Interviewer: Which surface of the target, a bacterial N-acetyltransferase domain-containing protein, does this minibinder cover?

Target: MTSDDLQLRRAEKSDADEIFALAREFAVSFRPERPPFDAALPHLLENEDAFLMVATVDGTVRGYLLGFTHLTLFANGRVAWVEEAMIENAYRRHGLGRRLLEEFETWARSRDAGYVALATRRAAEFYGALGYEVSATYYRKMLR

Starting binder: MSKKLAQVIYGALNQGSDDEDLKEFYKELMKNSKGKYAGITVEEFLELVDYYPENPEELEEELQ

In silico complex, binder last:
Amino acid sequence: MTSDDLQLRRAEKSDADEIFALAREFAVSFRPERPPFDAALPHLLENEDAFLMVATVDGTVRGYLLGFTHLTLFANGRVAWVEEAMIENAYRRHGLGRRLLEEFETWARSRDAGYVALATRRAAEFYGALGYEVSATYYRKMLR
Amino acid sequence: MSKKLAQVIYGALNQGSDDEDLKEFYKELMKNSKGKYAGITVEEFLELVDYYPENPEELEEELQ
């Protein structure tokens, strides 16, 4: 950052427009629509098992991460999952994604999560170098 | 370039890593790869990360 501060903070209701714009840009298989987005956002903000953090540059949201912890029976407690991570293209190479993931991992540890997991089709070698192990193949079936 | 290296570049671009992050990642990559990427200097690695945003179709081919 040459002219402004990078800040990471939990998302707030006032971030809705900027988060929605990023979700629209990121989506591949789906096209986010505002009414279901508006219905979901308050629940995500209130859910103690959800982590929605924004990265701001010059006071504007330029990236976000949405992830969760949840209880398991097999893994003897909580685990954590990264659901969405989006960085505006113009703000790549500013460390936003790395810092968001670090904050998520810290939060997951504070929740006693046994691991952090994510699915990737095209970055497996990258995450492997970061210490992630291949665990299982991710399968998705469309219901609509 | 290899498909595995292409996955590294793709991940770095999607992660939004800055140059200092990339240099630290390069050290970790070399430490953990058991010589897989030994022919690539840190300077060459940074050039690849700079190259592919301007040439995305080539990265897509390498990922195939």

Designer: It covers two helices and their adjoining loops. The target offers positive charge at Arg92, Arg93, Arg98 and Arg122, negative charge at Glu125, and a nonpolar patch around Phe126 and Leu130. Every structure and outcome here is computed, not measured.

Interviewer: What does N32R do in the binder's second helix?

Designer: It is predicted to be deleterious. Asn32 only grazes the target's Ala129, and the mutant cannot be placed reliably, so the cause is unclear.

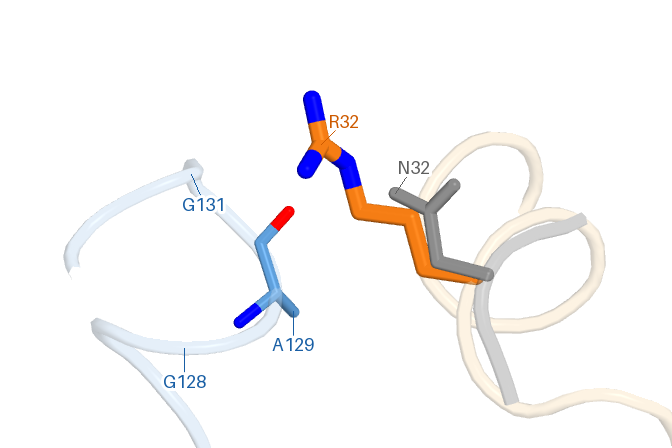
N32R near target Gly128, Ala129 and Gly131, with the old side chain gray, the new one orange and target residues blue. Here and below, any dashes link polar atoms that lie close in one sampled model; the text follows the consensus of the predictions, so the two can differ.

Interviewer: And Y10S, G11E and Q15V, in the first helix?

Designer: The predicted effect is negative, with the binding position uncertain. Tyr10 originally rests against target Arg122 and Ala123, Gly11 lies near Phe126, and Gln15 hydrogen-bonds to Gly97 and Arg98. Any of these substitutions could be responsible.

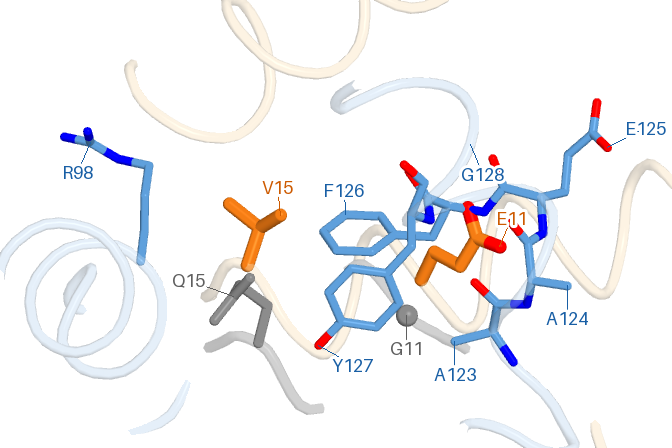
Q15V and G11E laid onto the earlier pose, near target Arg98, Glu125 and Phe126.

Interviewer: What about N14L?

Designer: This is predicted to be deleterious. Leucine cannot make Asn14's side-chain hydrogen bonds, and losing the link to target Arg92 may explain why no dependable arrangement emerges.

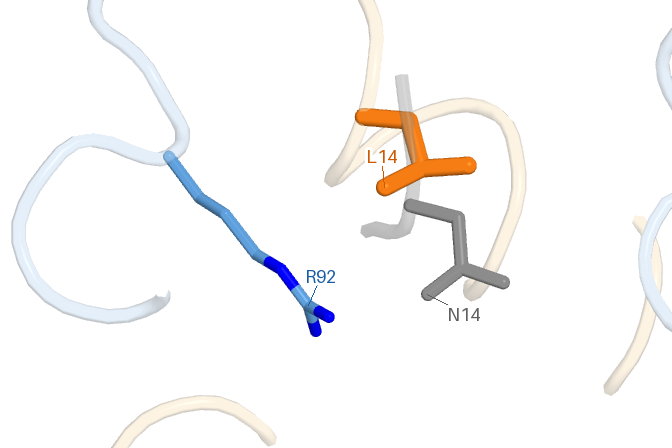
N14L beside target Arg92.

Interviewer: Suppose G11A, L13Q and L63K come together?

Designer: Their predicted effect is negative. Lysine puts positive charge where Leu63 meets target Arg122, but the mutant's placement is too doubtful to single out a substitution.

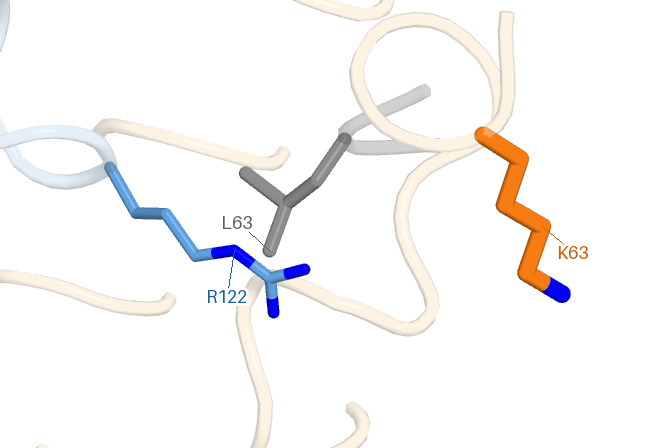
L63K laid onto the earlier pose, beside target Arg122.

Interviewer: How do Q15F, G16F and S17A fare, where the first helix ends?

Designer: They are predicted to be strongly beneficial, and this mutant becomes the working design. Phe15 keeps a backbone bond to target Arg98 and extends beyond Gln15's contacts to Leu101 and Leu130. Phe16 trades glycine's backbone bonds for contact with Arg98 and Phe126, while Ala17 keeps its bond to Arg93 and touches His94. Covering nonpolar surface probably helps, though the credit is shared.

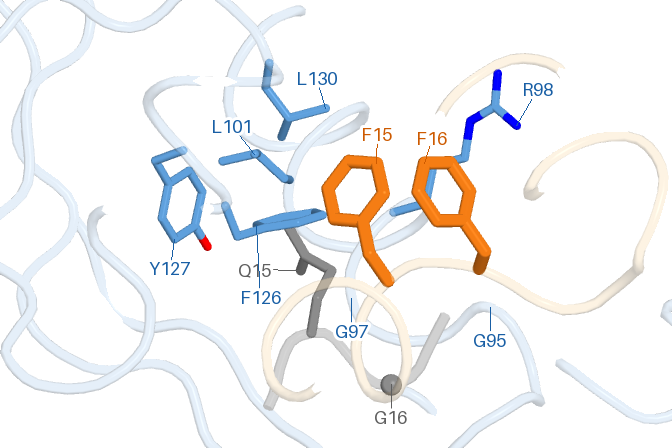
Q15F and G16F among target Arg98, Leu101, Phe126 and Leu130.

Interviewer: What happens with Q7E?

Designer: It is predicted to be neutral and is not kept. Like glutamine, glutamate hydrogen-bonds to the backbone of target Ala124 and Glu125. Repulsion from Glu125 may offset any attraction to Arg122.

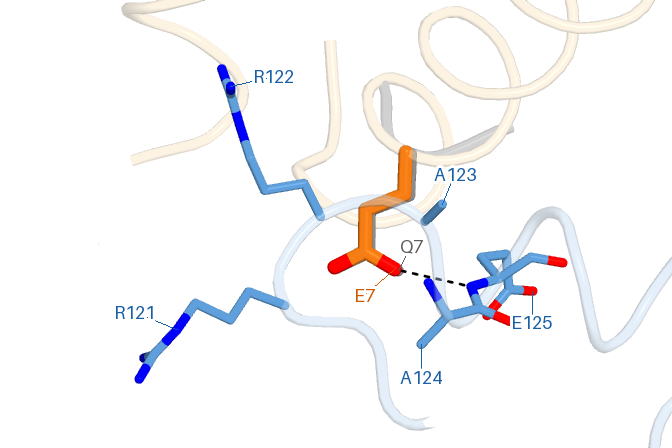
Q7E beside target Arg122, Ala124 and Glu125.

Interviewer: And L63F, in the fourth helix?

Designer: The predicted effect is negative. Leu63 by now only brushes target Arg122. Phenylalanine reaches Met86, but the binder shifts, and Gln7, Tyr10 and Phe25 lose contacts, apparently a poor exchange.

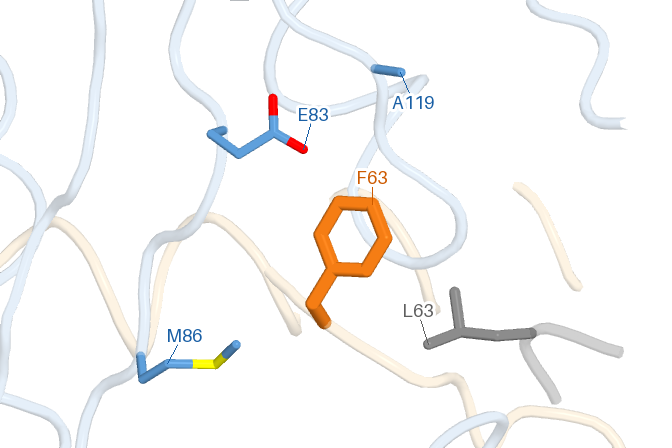
L63F near target Glu83, Met86 and Ala119, with the old binder laid onto the new pose.

Interviewer: What of Y10R, D21N and L22I?

Designer: Together they are predicted to be strongly deleterious, leaving no trustworthy pose. Arginine replaces a ring lying against target Arg92 and Arg122, and asparagine removes the charge that pairs Asp21 with Arg98. Both plausibly hurt, though replacing Leu22, beside Arg93, could also matter.

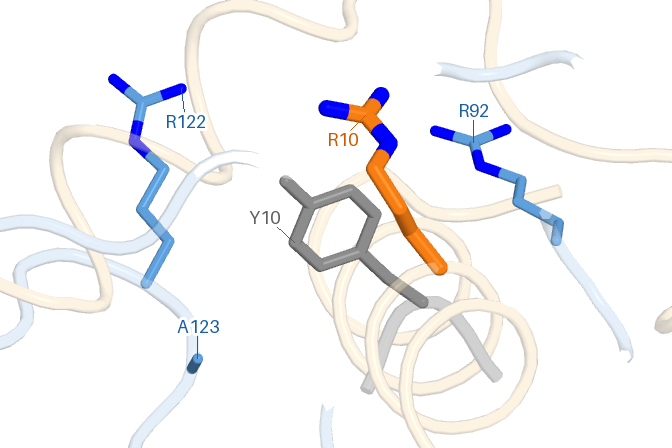
Y10R near target Arg92, Arg122 and Ala123.

Interviewer: How does L13W compare?

Designer: It is predicted to be deleterious. Tryptophan keeps leucine's contact with target Arg92 and backbone bond to Arg93, but no longer nestles against Arg93. Phe15 also loses its backbone bond to Arg98, suggesting the bulk disturbs neighbors.

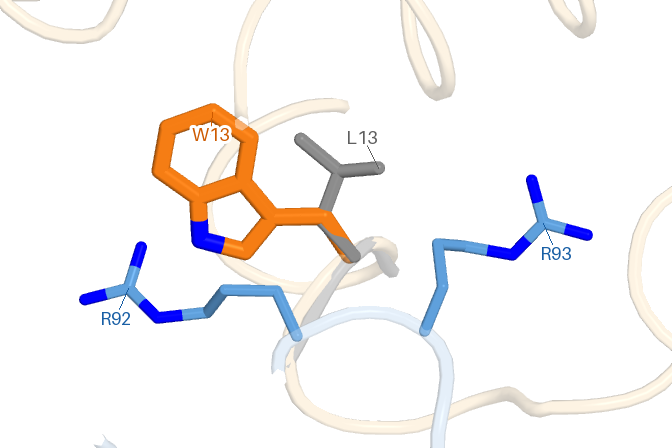
L13W beside target Arg92 and Arg93.

Interviewer: What if Q7E and N14L are combined?

Designer: The predicted effect is positive, and both enter the working design. Glu7 retains glutamine's contacts. Leu14 keeps the contact with target Ile87 and backbone bond to Gly97 that Asn14 now makes, and also leans on Arg92. Since Q7E alone is neutral, leucine or the pairing probably helps. N14L's earlier setback comes in a different setting, where asparagine hydrogen-bonds to Arg92.

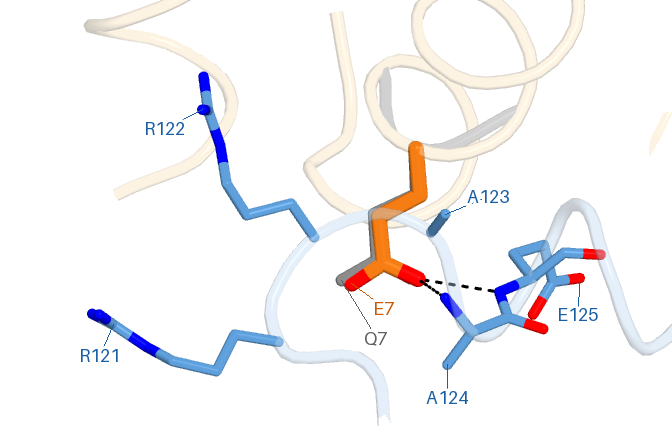
Q7E near target Arg122, Ala123, Ala124 and Glu125.

Interviewer: And D18H with L59Q?

Designer: That pair is predicted to be deleterious. Loop position 18 stays marginal to target Arg93, and position 59 loses its faint touch on Arg92. Glu7's bonding rearranges too, but these contacts give no clear explanation.

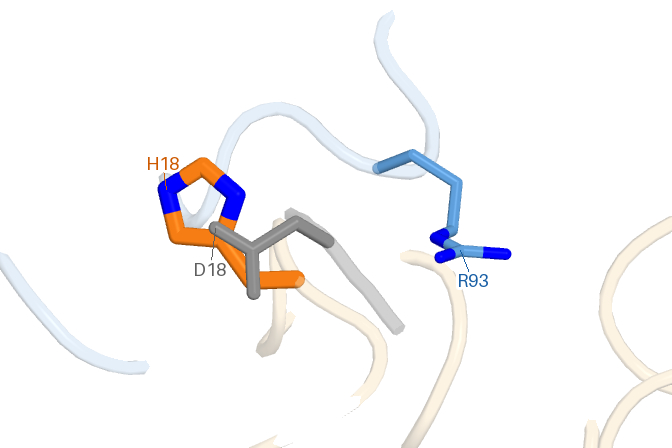
D18H near target Arg93.

Interviewer: What does N32R do in this background?

Designer: Its predicted effect is again negative. Arginine preserves the hydrogen bond Asn32 now makes to target Ala129's backbone and adds contact there, so the interface does not explain the decline.

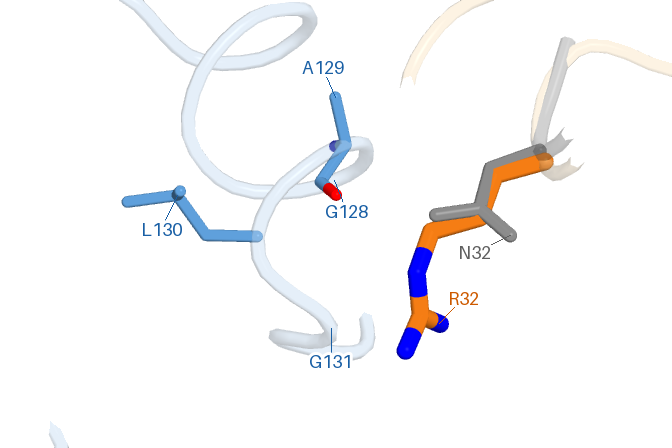
N32R beside target Gly128, Ala129 and Leu130.

Interviewer: What about G11K?

Designer: It is predicted to be strongly deleterious. Where glycine skims target Phe126, lysine presses against Ala123 and Phe126. The binder moves, and Glu7 loses its bonds to Ala124 and Glu125. There seems to be little room here, consistent with the earlier Glu11 and Ala11 mutants.

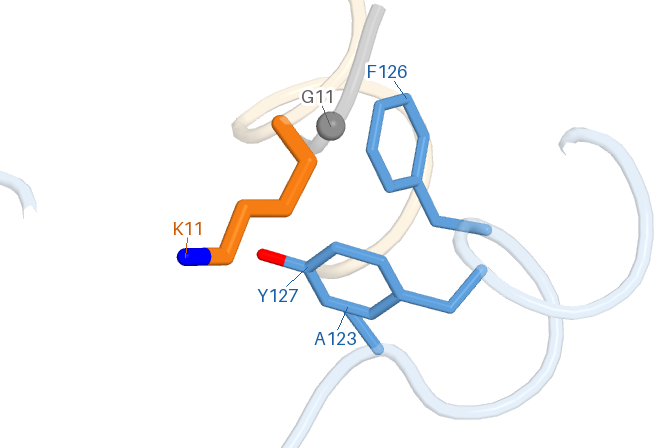
G11K against target Ala123, Phe126 and Tyr127.

Interviewer: And P53D, in the third helix?

Designer: This substitution is predicted to be beneficial and joins the working design. Proline hardly reaches target Arg93, whereas aspartate lies against it. Opposite charges probably help, although no salt bridge appears.

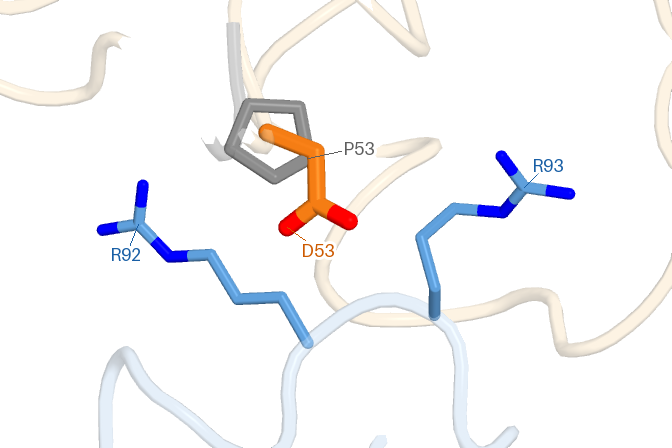
P53D near target Arg92 and Arg93.

Interviewer: How does the loop substitution Y37I fare?

Designer: The predicted effect is negative. Tyr37 contacts and hydrogen-bonds to target Glu125. Isoleucine, shorter and lacking a hydroxyl, scarcely reaches it, and Lys36's salt bridge to Glu125 disappears too, which likely adds to the cost.

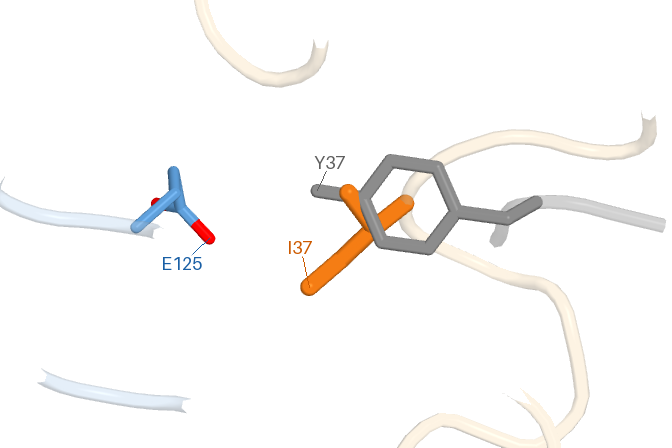
Y37I beside target Glu125, with the old binder laid onto the new pose.

Interviewer: What about E7F with Y10Q?

Designer: They are predicted to be deleterious. Phe7 still touches target Arg122 but loses glutamate's hydrogen bonds to Ala124 and Glu125. Gln10 gives up tyrosine's contacts with Arg92, Arg122 and Ala123. Either loss could matter.

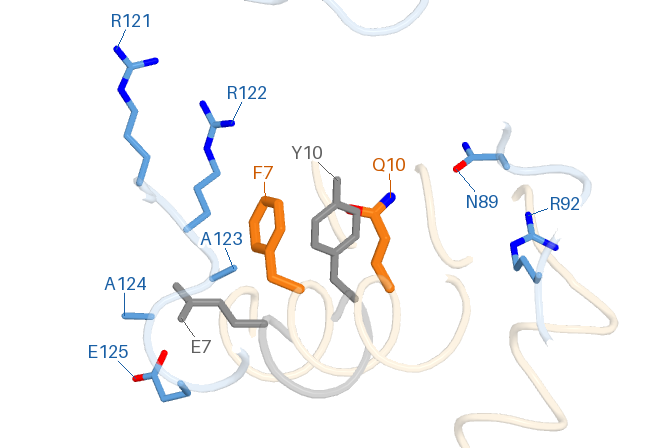
E7F and Y10Q near target Arg92, Arg122, Ala124 and Glu125.

Interviewer: And K31E, in the second helix?

Designer: The predicted effect is positive, so it is kept. Neither side chain steadily touches the target, but binder Leu29 gains contact with target Ala129, and Asn32 regains its hydrogen bond there. The benefit looks indirect, perhaps through helix positioning or overall charge.

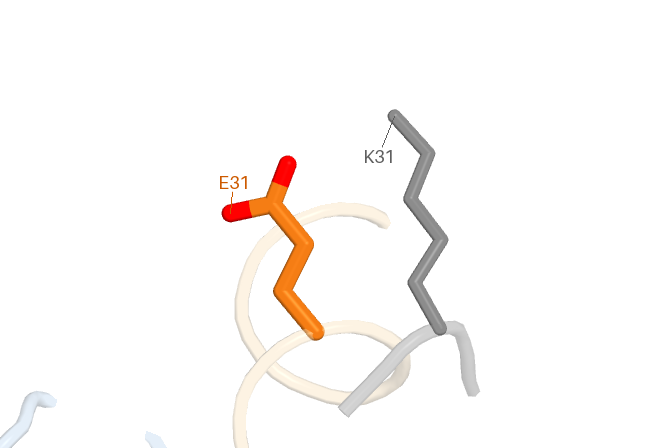
K31E, with no target residue close enough to be drawn.

Interviewer: Which design comes out best?

Designer: The one carrying Q7E, N14L, Q15F, G16F, S17A, K31E and P53D. It is predicted to be far better than the start, with a confidently modelled interface.

Its sequence: MSKKLAEVIYGALLFFADDEDLKEFYKELMENSKGKYAGITVEEFLELVDYYDENPEELEEELQ

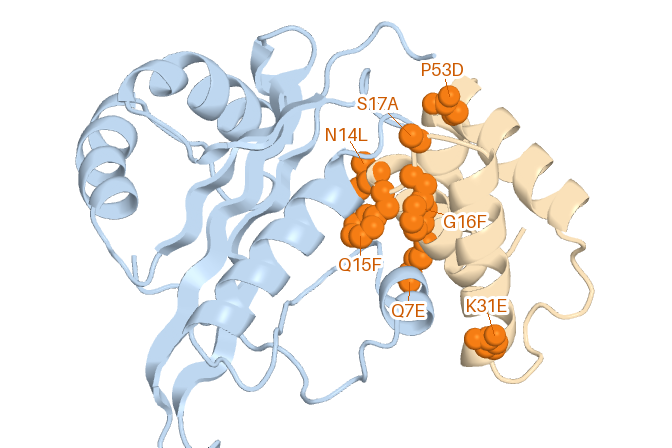
The final complex, with the target pale blue, the binder pale orange and side chains that differ from the start as orange spheres.

Interviewer: So what does this target want from a binder?

Designer: The predictions favor a nonpolar center, with binder Phe15, Phe16 and Phe25 around target Phe126, and Leu14 against Ile87. They favor acidic partners for the target's arginines: Asp19, Asp50 and Asp53 at Arg93, Asp21 at Arg98, and Glu60 at Arg122. Target Glu125 suits Lys36 and Tyr37, while its backbone takes a hydrogen bond from glutamate or glutamine at binder position 7. Gly11 is best left small, and Tyr10 is probably worth keeping. The predictions disfavor larger rings at positions 13 and 63, arginine at 32, and losing the hydrogen bonds around Glu125.